# Swapping side chains on a nanobody against a DUF4160 protein

The surface in question on this DUF4160 domain-containing protein, from Bacteroidota, brings together a strand near the N-terminus, the loop just after it, and a helical stretch from later in the chain. The strand and loop offer greasy side chains, while the helical part mixes greasy, polar and charged ones.

Target sequence: MPTLFIIFGLRFYFYADEHLPIHIHIENGDGRAKINIDPIKTVYNKGIKPQDIKKAIRIIETYQDEIIEKWNEFHGE

The binder is a 115-residue nanobody, which starts as: QLQLVESGGGLVQAGGSMRLSCAASRNTAEMIVGWHRQAPGKQRELVAKILWILLKYADSVKGRFTISRDNTKNTVYLQMNSLKVEDTAVYYCAAFDMNEERYYWGQGTQVTVSS

Predicted complex (target, then binder):
């Protein structure tokens, strides 16, 4: 699955066959999580530390529009 | 500490092309890197920014400008095509470190588009 970016040791990526609502997957050495984008909300967190989830949320807030645009490119065709 | 060095600015005729380069003194792969510009009497505005495959362009430059990155050279480029007189400005390279929540800025390079 394409990696959108890696920041703070967190990999942010999409699955190829996902559905609405728009969401992003993140992973690091501690675990993985799924976060909805509109609105931004953690769906589940399996092992990612609370401080890393907070960083992930801030990153997603910063790039919300760009993430939505990429979602539409990957899943809207 | 991060140093950004712009190059490639100058004088160009309307309809022409120009490529700006921004060389970084260290790896910026985890930073938002982009170009801003400030025309005389106007506020500084975002032109384009890049983080990995995520790109954003100002509406005024879409379809004419392309931002790209060469991570092997720690360099970000702005290819400017179909230049217009209203593109005349000082262009600044900027990198935003989300961990420090801090911008780093280059000195700027003048782009002048003549009719």
């Amino acid at each position: 699955m394409p990696t959108l970016f890696i920041i703070f040791g967190l990999r942010f990526y999409f699955y190829a066959d996902e559905h609405l609502p728009i969401h992003i997957h993140i992973e690091n050495g501690d675990g993985r999580a799924k976060i909805n984008i509109d609105p931004i909300k953690t769906v589940y967190n399996k092992g990612i530390k609370p401080q890393d989830i907070k960083k992930a949320i801030r990153i997603i807030e910063t790039y919300q529009d760009e993430i939505i645009e990429k979602w539409n490119e990957f899943h809207g065709e | 500490q991060l140093q950004l060095v712009e190059s490639g600015g100058g004088l160009v005729q309307a309809g022409g092309s120009m490529r700006l380069s921004c060389a970084a003194s260290r790896n910026t792969a985890e930073m938002i890197v982009g170009w801003h510009r400030q025309a005389p009497g106007k506020q500084r505005e975002l032109v384009a920014k890049i983080l990995w495959i995520l790109l954003k362009y100002a509406d005024s430059v879409k379809g004419r400008f392309t931002i790209s990155r060469d991570n092997t050279k720690n360099t970000v480029y702005l290819q400017m095509n179909s230049l217009k007189v209203e593109d005349t400005a000082v262009y600044y390279c900027a990198a935003f470190d989300m961990n420090e929540e801090r911008y780093y800025w280059g000195q700027g390079t003048q782009v002048t588009v003549s009719s």

Every structure and every change in binding described here is a computed prediction, not a measurement. Each mutant is built on the running best, initially the starting design. Residues are numbered sequentially along each chain, not by an antibody scheme.

## E30L + L54I

Binder E30 sits in CDR1 and L54 in CDR2. The starting design has no reliable pose, so their partners are unknown. In what direction, if any, would E30L + L54I move binding?

Result: Downward, by prediction. The mutant cannot be placed reliably either, leaving no contacts to explain the drop.

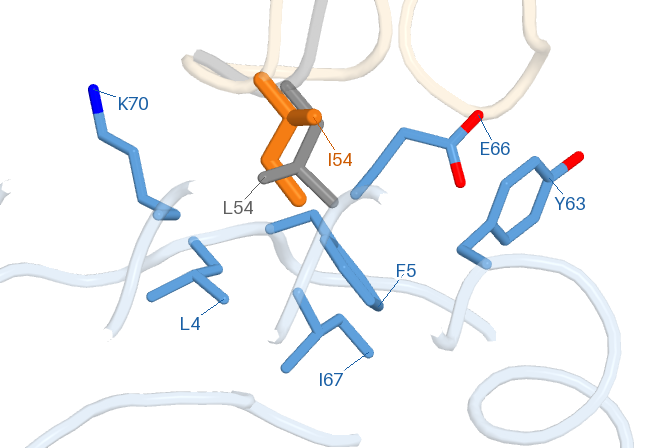
L54I with target L4, F5, Y63, E66, I67 and K70, showing the old side chain in gray, the new one in orange and target residues in blue. Each close-up shows one of several predicted models, with close polar atoms joined by dashes; only those that persist from model to model count as bonds in the text.

## L54Y

This swap puts an aromatic ring and a hydroxyl at binder position 54, whose contacts are still unknown. How does L54Y compare with the running best?

Result: It is predicted to underperform the starting design. The pose remains uncertain, and so does the cause.

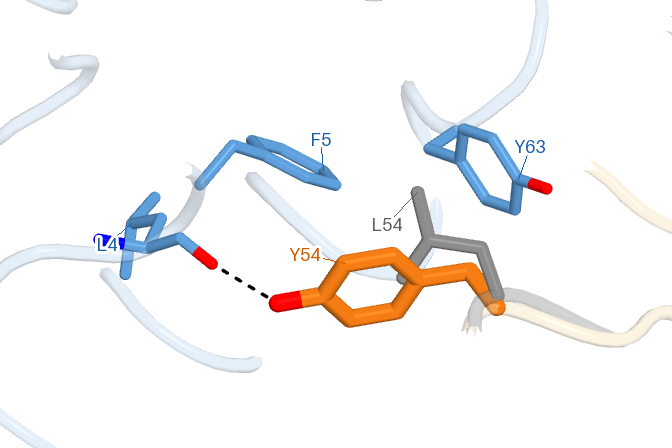
L54Y with target L4, F5 and Y63, the old binder laid onto the new pose.

## W52M + L54V

Both swaps shrink binder CDR2 side chains that have no established partners. Gain, loss or no change from W52M + L54V?

Result: A predicted loss. No trustworthy pose emerges, and neither swap can be blamed alone.

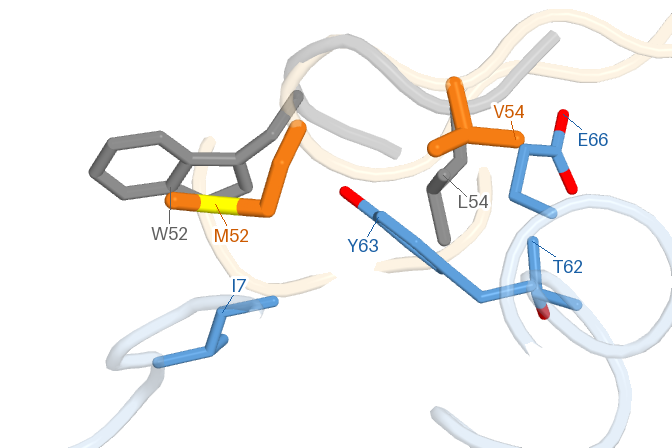
W52M + L54V with target I7, T62, Y63 and E66, the old binder laid onto the new pose.

## W52R + I53V

In CDR2, binder W52 becomes a flexible, charged arginine and I53 loses a carbon. Neither old residue has known contacts. Which way, if any, would W52R + I53V move binding?

Result: Upward, in the prediction, and this becomes the running best. A credible pose appears, with binder R52 and V53 resting against target F5 and R52 hydrogen bonding to the backbone of target I6. Arginine may help locate the loop by pairing a greasy stem with a polar tip that suits exposed strand backbone, though the credit belongs to the pair of swaps.

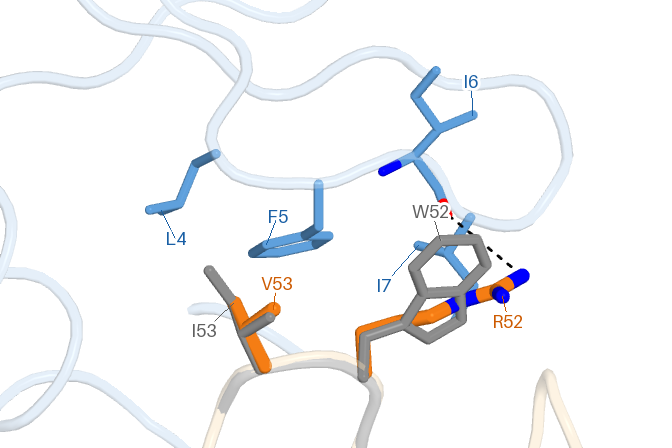
W52R + I53V with target L4, F5, I6 and I7, the old binder laid onto the new pose.

## E30D + F96S

Binder E30 lies against target I7 and F8 and hydrogen bonds to the F8 backbone. Binder F96, in CDR3, only grazes target R58. How does E30D + F96S measure up to the running best?

Result: It is expected to roughly match it, and is not kept. Binder D30 still touches target F8 but loses I7 and the backbone bond. Meanwhile, binder S96 hydrogen bonds to target R58, and binder R52 reaches target I7. The gains and losses may cancel.

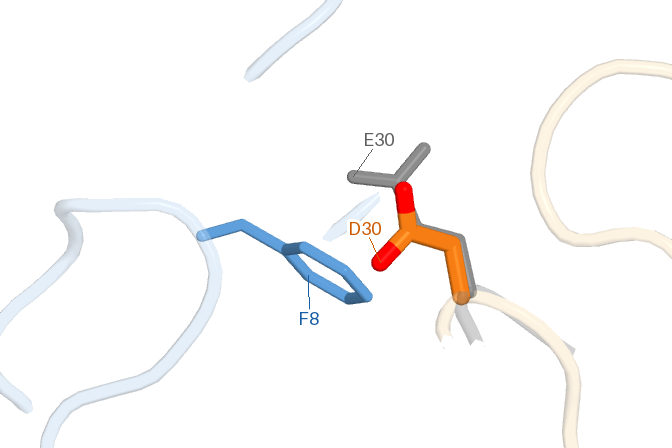
E30D with target F8, the old binder laid onto the new pose.

## I50L + N99D

Binder I50, in CDR2, brushes target Y63, while binder N99, in CDR3, hydrogen bonds to target K55. Gain, loss or no change from I50L + N99D?

Result: A computed loss. The binder no longer has a dependable pose. Aspartate beside lysine looks attractive on paper, but either swap could have unsettled its loop.

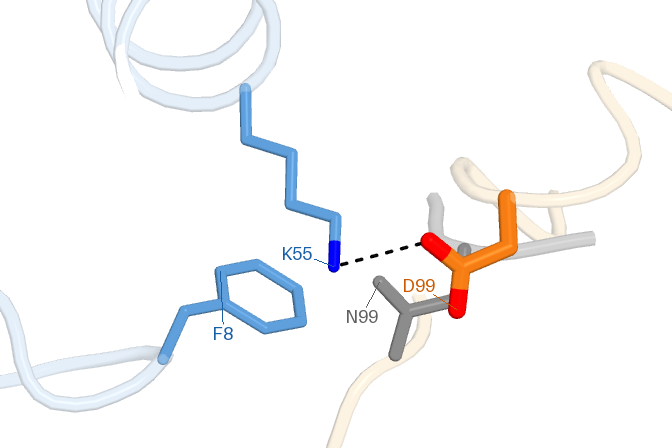
N99D with target F8 and K55.

## M98L

Binder M98, in CDR3, nestles among target F8, R58 and I59. In what direction, if any, would M98L move binding?

Result: Sharply upward, by prediction, so M98L joins the running best. Leucine touches the same target residues. Elsewhere, binder K49 picks up target T62 and binder R52 picks up target I7, while binder V53 leaves target F5. Leucine is branched and less flexible than methionine, so it may fill this greasy spot more snugly and give up less freedom on binding.

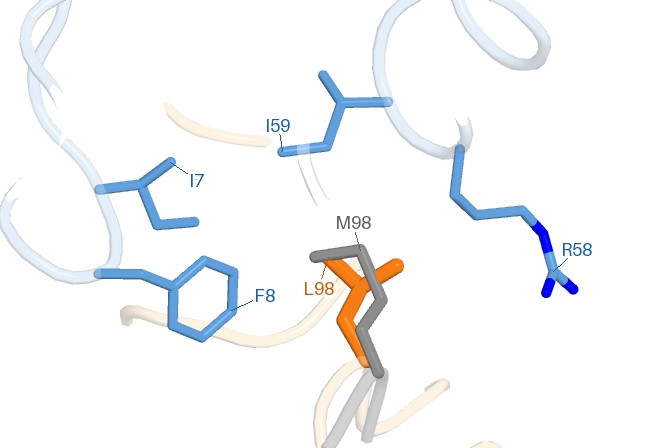
M98L with target I7, F8, R58 and I59.

## E101M

Binder E101, in CDR3, forms a salt bridge with target K54. How does the uncharged E101M mutant fare against the running best?

Result: It is predicted to do worse. Methionine lies along target K54, K55 and R58, and the backbone of binder L51 gains a hydrogen bond to target Y63. However, binder K49 loses target Y63, and binder R52 loses target F5 and its bond to the I6 backbone. Greasy contact is probably a poor substitute for an opposite charge beside this basic patch.

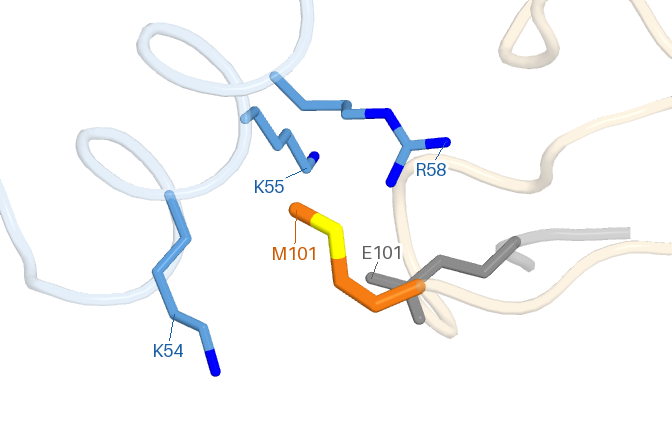
E101M with target K54, K55 and R58.

## K49T

Binder K49, in CDR2, leans on target T62 and Y63. Gain, loss or no change from K49T?

Result: A predicted gain, and K49T is carried forward. Threonine hydrogen bonds to target Y63, and binder V53 regains target F5. A short polar side chain seems to suit the tyrosine better than a long charged one, which may be costly to shield from water.

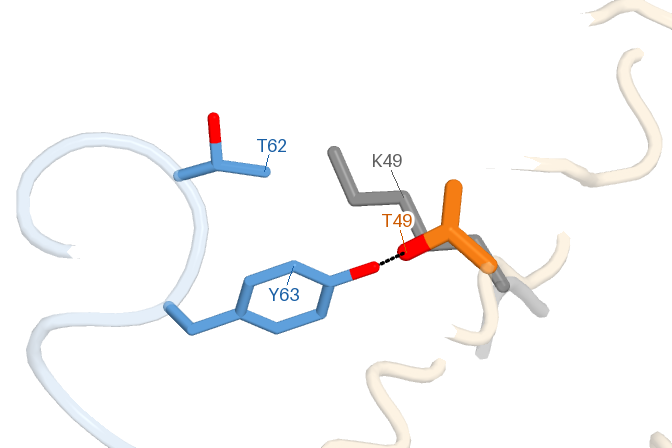
K49T with target T62 and Y63.

## L54W

Binder L54 now spans strand and helix, touching target F5, Y63 and I67. Which way, if any, would L54W move binding?

Result: Predicted binding stays about level, so leucine remains. Tryptophan keeps those partners and adds target E66 and K70, while the backbones of binder I50 and L51 hydrogen bond to target Y63. But binder V53 loses target L4 and F5, suggesting that the big ring gains on the helix what its neighbor gives up on the strand.

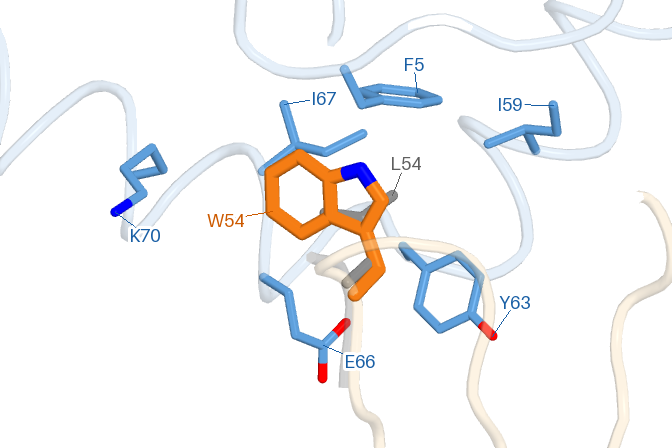
L54W with target F5, I59, Y63, E66, I67 and K70.

## L54Y on the updated binder

Tyrosine is tried again, this time replacing a binder L54 that sits against target F5, Y63 and I67. How does L54Y compare with the running best now?

Result: It is predicted to fall far short. Tyrosine touches target F5, I7 and Y63 but not I67. It hydrogen bonds to the target I6 backbone and, through its own backbone, to target Y63.

The pose shifts, too. Binder L51 and R52 meet target F8, and binder Y103 bonds to target R58, but binder E30 loses target I7, and binder I32 and T49 lose their interactions with target Y63. Satisfying the new hydroxyl may pull the binder into a poorer arrangement.

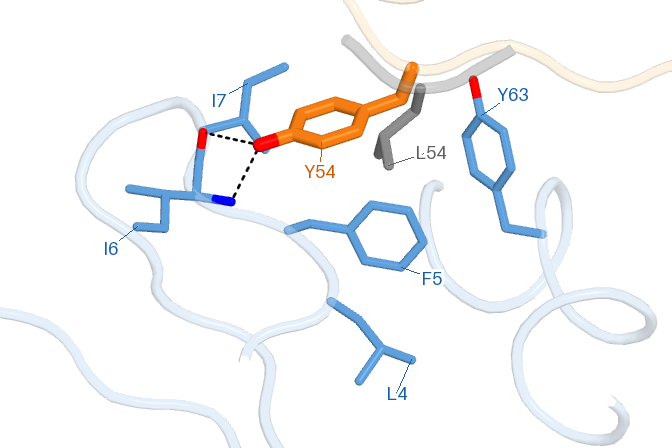
L54Y with target L4, F5, I6, I7 and Y63, the old binder laid onto the new pose.

## V53W

Binder V53 rests on target L4 and F5 in the strand. Gain, loss or no change from the much bulkier V53W?

Result: A modelled loss. Tryptophan keeps those partners, reaches target K70 and hydrogen bonds to the target L4 backbone. Binder L54 adds target E66, and the binder L51 backbone bonds to target Y63. These extra contacts do not explain the decline, though fitting the ring may introduce strain.

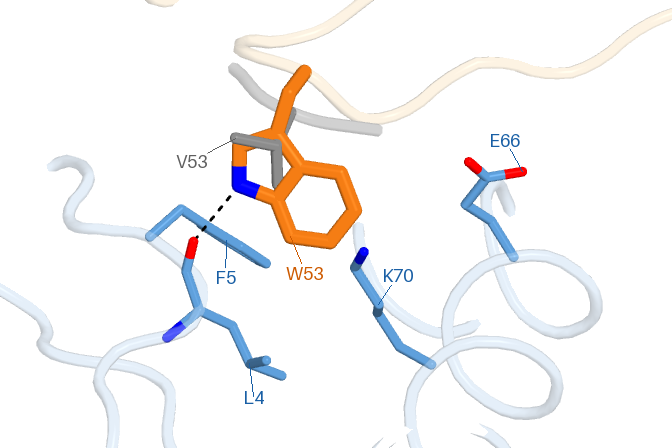
V53W with target L4, F5, E66 and K70.

## L54I

Binder L54, in contact with target F5, Y63 and I67, becomes its isomer, now with no accompanying swap. In what direction, if any, would L54I move binding?

Result: Steeply downward, by prediction. Isoleucine keeps target F5 and Y63 but misses I67. Binder R52 also loses target F5, and binder V53 loses target L4 and F5. Branching closer to the backbone probably alters both the side chain's reach and the shape of the loop.

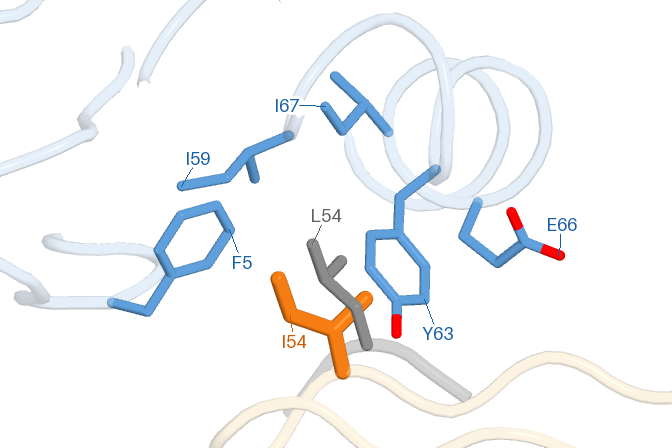
L54I with target F5, I59, Y63, E66 and I67.

## L54F

Phenylalanine offers a ring with no hydroxyl where binder L54 meets target F5, Y63 and I67. How does L54F stand against the running best?

Result: It is expected to perform about equally, and leucine stays. The ring keeps those partners and adds target L4 and E66, while binder V53 loses target F5. On this running best, leucine, tryptophan and phenylalanine all reach target I67, whereas tyrosine and isoleucine do not. That reach seems to matter more than size.

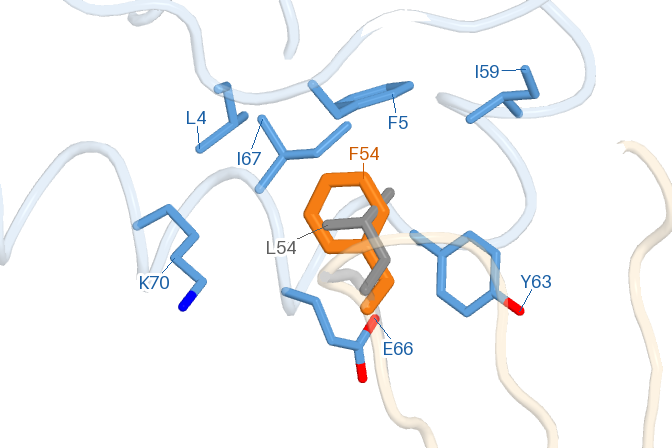
L54F with target L4, F5, I59, Y63, E66, I67 and K70.

## V53A

This swap trims binder V53, which lies on target L4 and F5, to a methyl group. Gain, loss or no change from V53A?

Result: Essentially no predicted change, and valine is retained. Alanine only skims target L4 and K70, which suggests that side-chain packing here contributes little.

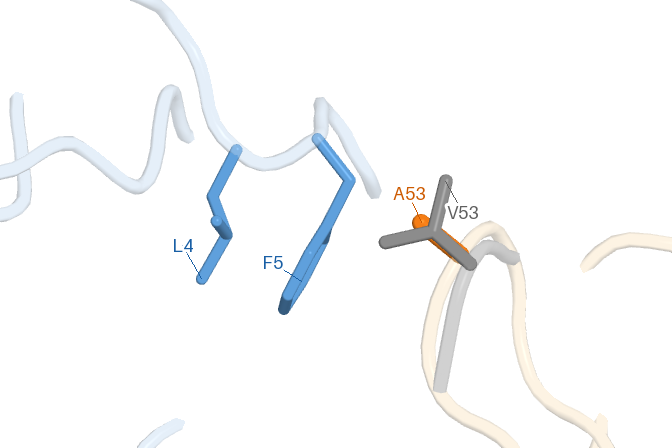
V53A with target L4 and F5.

## L51I + F96R

Binder L51, in CDR2, tucks against target I7, I59 and Y63, while binder F96 lies on target R58. Which way, if any, would L51I + F96R move binding?

Result: Far downward, in the prediction. Binder I51 loses target I59, and binder R96 makes only glancing contact with target R58 and T62. Binder V53 loses target L4, although binder N99 gains target F8 and binder E101 forms a salt bridge with target R58. Poorer packing at 51, charge repulsion at 96, or both could be responsible.

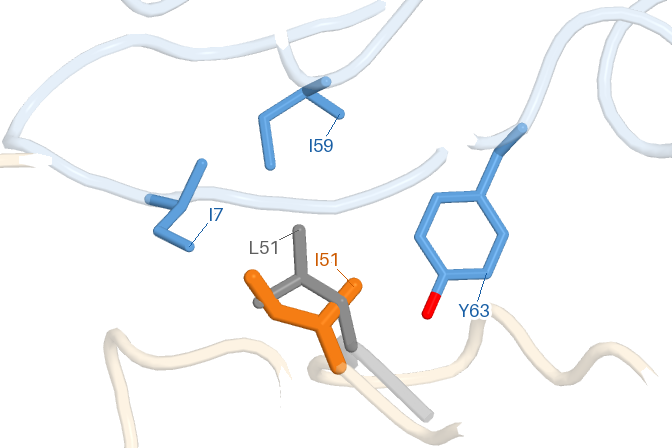
L51I with target I7, I59 and Y63.

## The overall best: K49T + W52R + I53V + M98L

With these swaps, the design is predicted to bind far better than the start, and its interface is modelled with confidence.

Final sequence: QLQLVESGGGLVQAGGSMRLSCAASRNTAEMIVGWHRQAPGKQRELVATILRVLLKYADSVKGRFTISRDNTKNTVYLQMNSLKVEDTAVYYCAAFDLNEERYYWGQGTQVTVSS

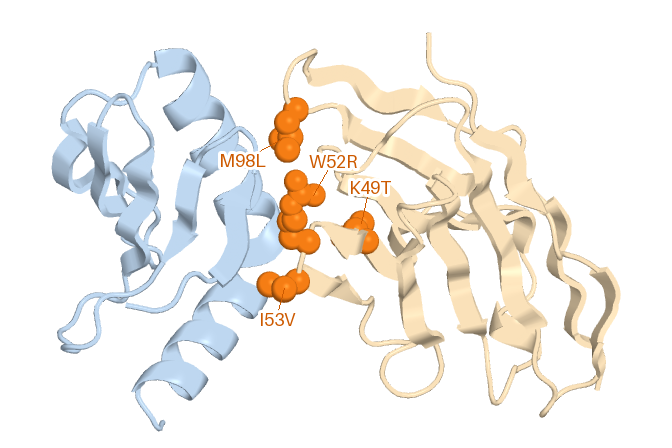
The whole final complex, with the target in pale blue, the binder in pale orange and side chains that differ from the start as orange spheres.

## What this target wants from a binder

The predictions favor a hydrophobic center built from leucines: binder L51 against target I7, I59 and Y63, binder L54 against target F5, Y63 and I67, and binder L98 against target F8, R58 and I59. Position 54 also accepts phenylalanine or tryptophan, and position 53 does as well with alanine as with valine.

Around that center, they favor polar side chains with specific partners. Binder T49 bonds to target Y63, binder R52 to the target I6 backbone and binder N99 to target K55, while binder E101 pairs with target K54. The footprint is completed by binder E30 on target I7 and F8, and by binder I32, K56 and F96 along the helical surface.

The predictions argue against tyrosine or isoleucine at binder position 54, tryptophan at 53, and trading the acid at 101 for methionine. I50L + N99D and L51I + F96R are disfavored as pairs, with the individual swaps unresolved. Overall, they favor side chains whose shape preserves the fit of their neighbors over those that simply touch more of the target.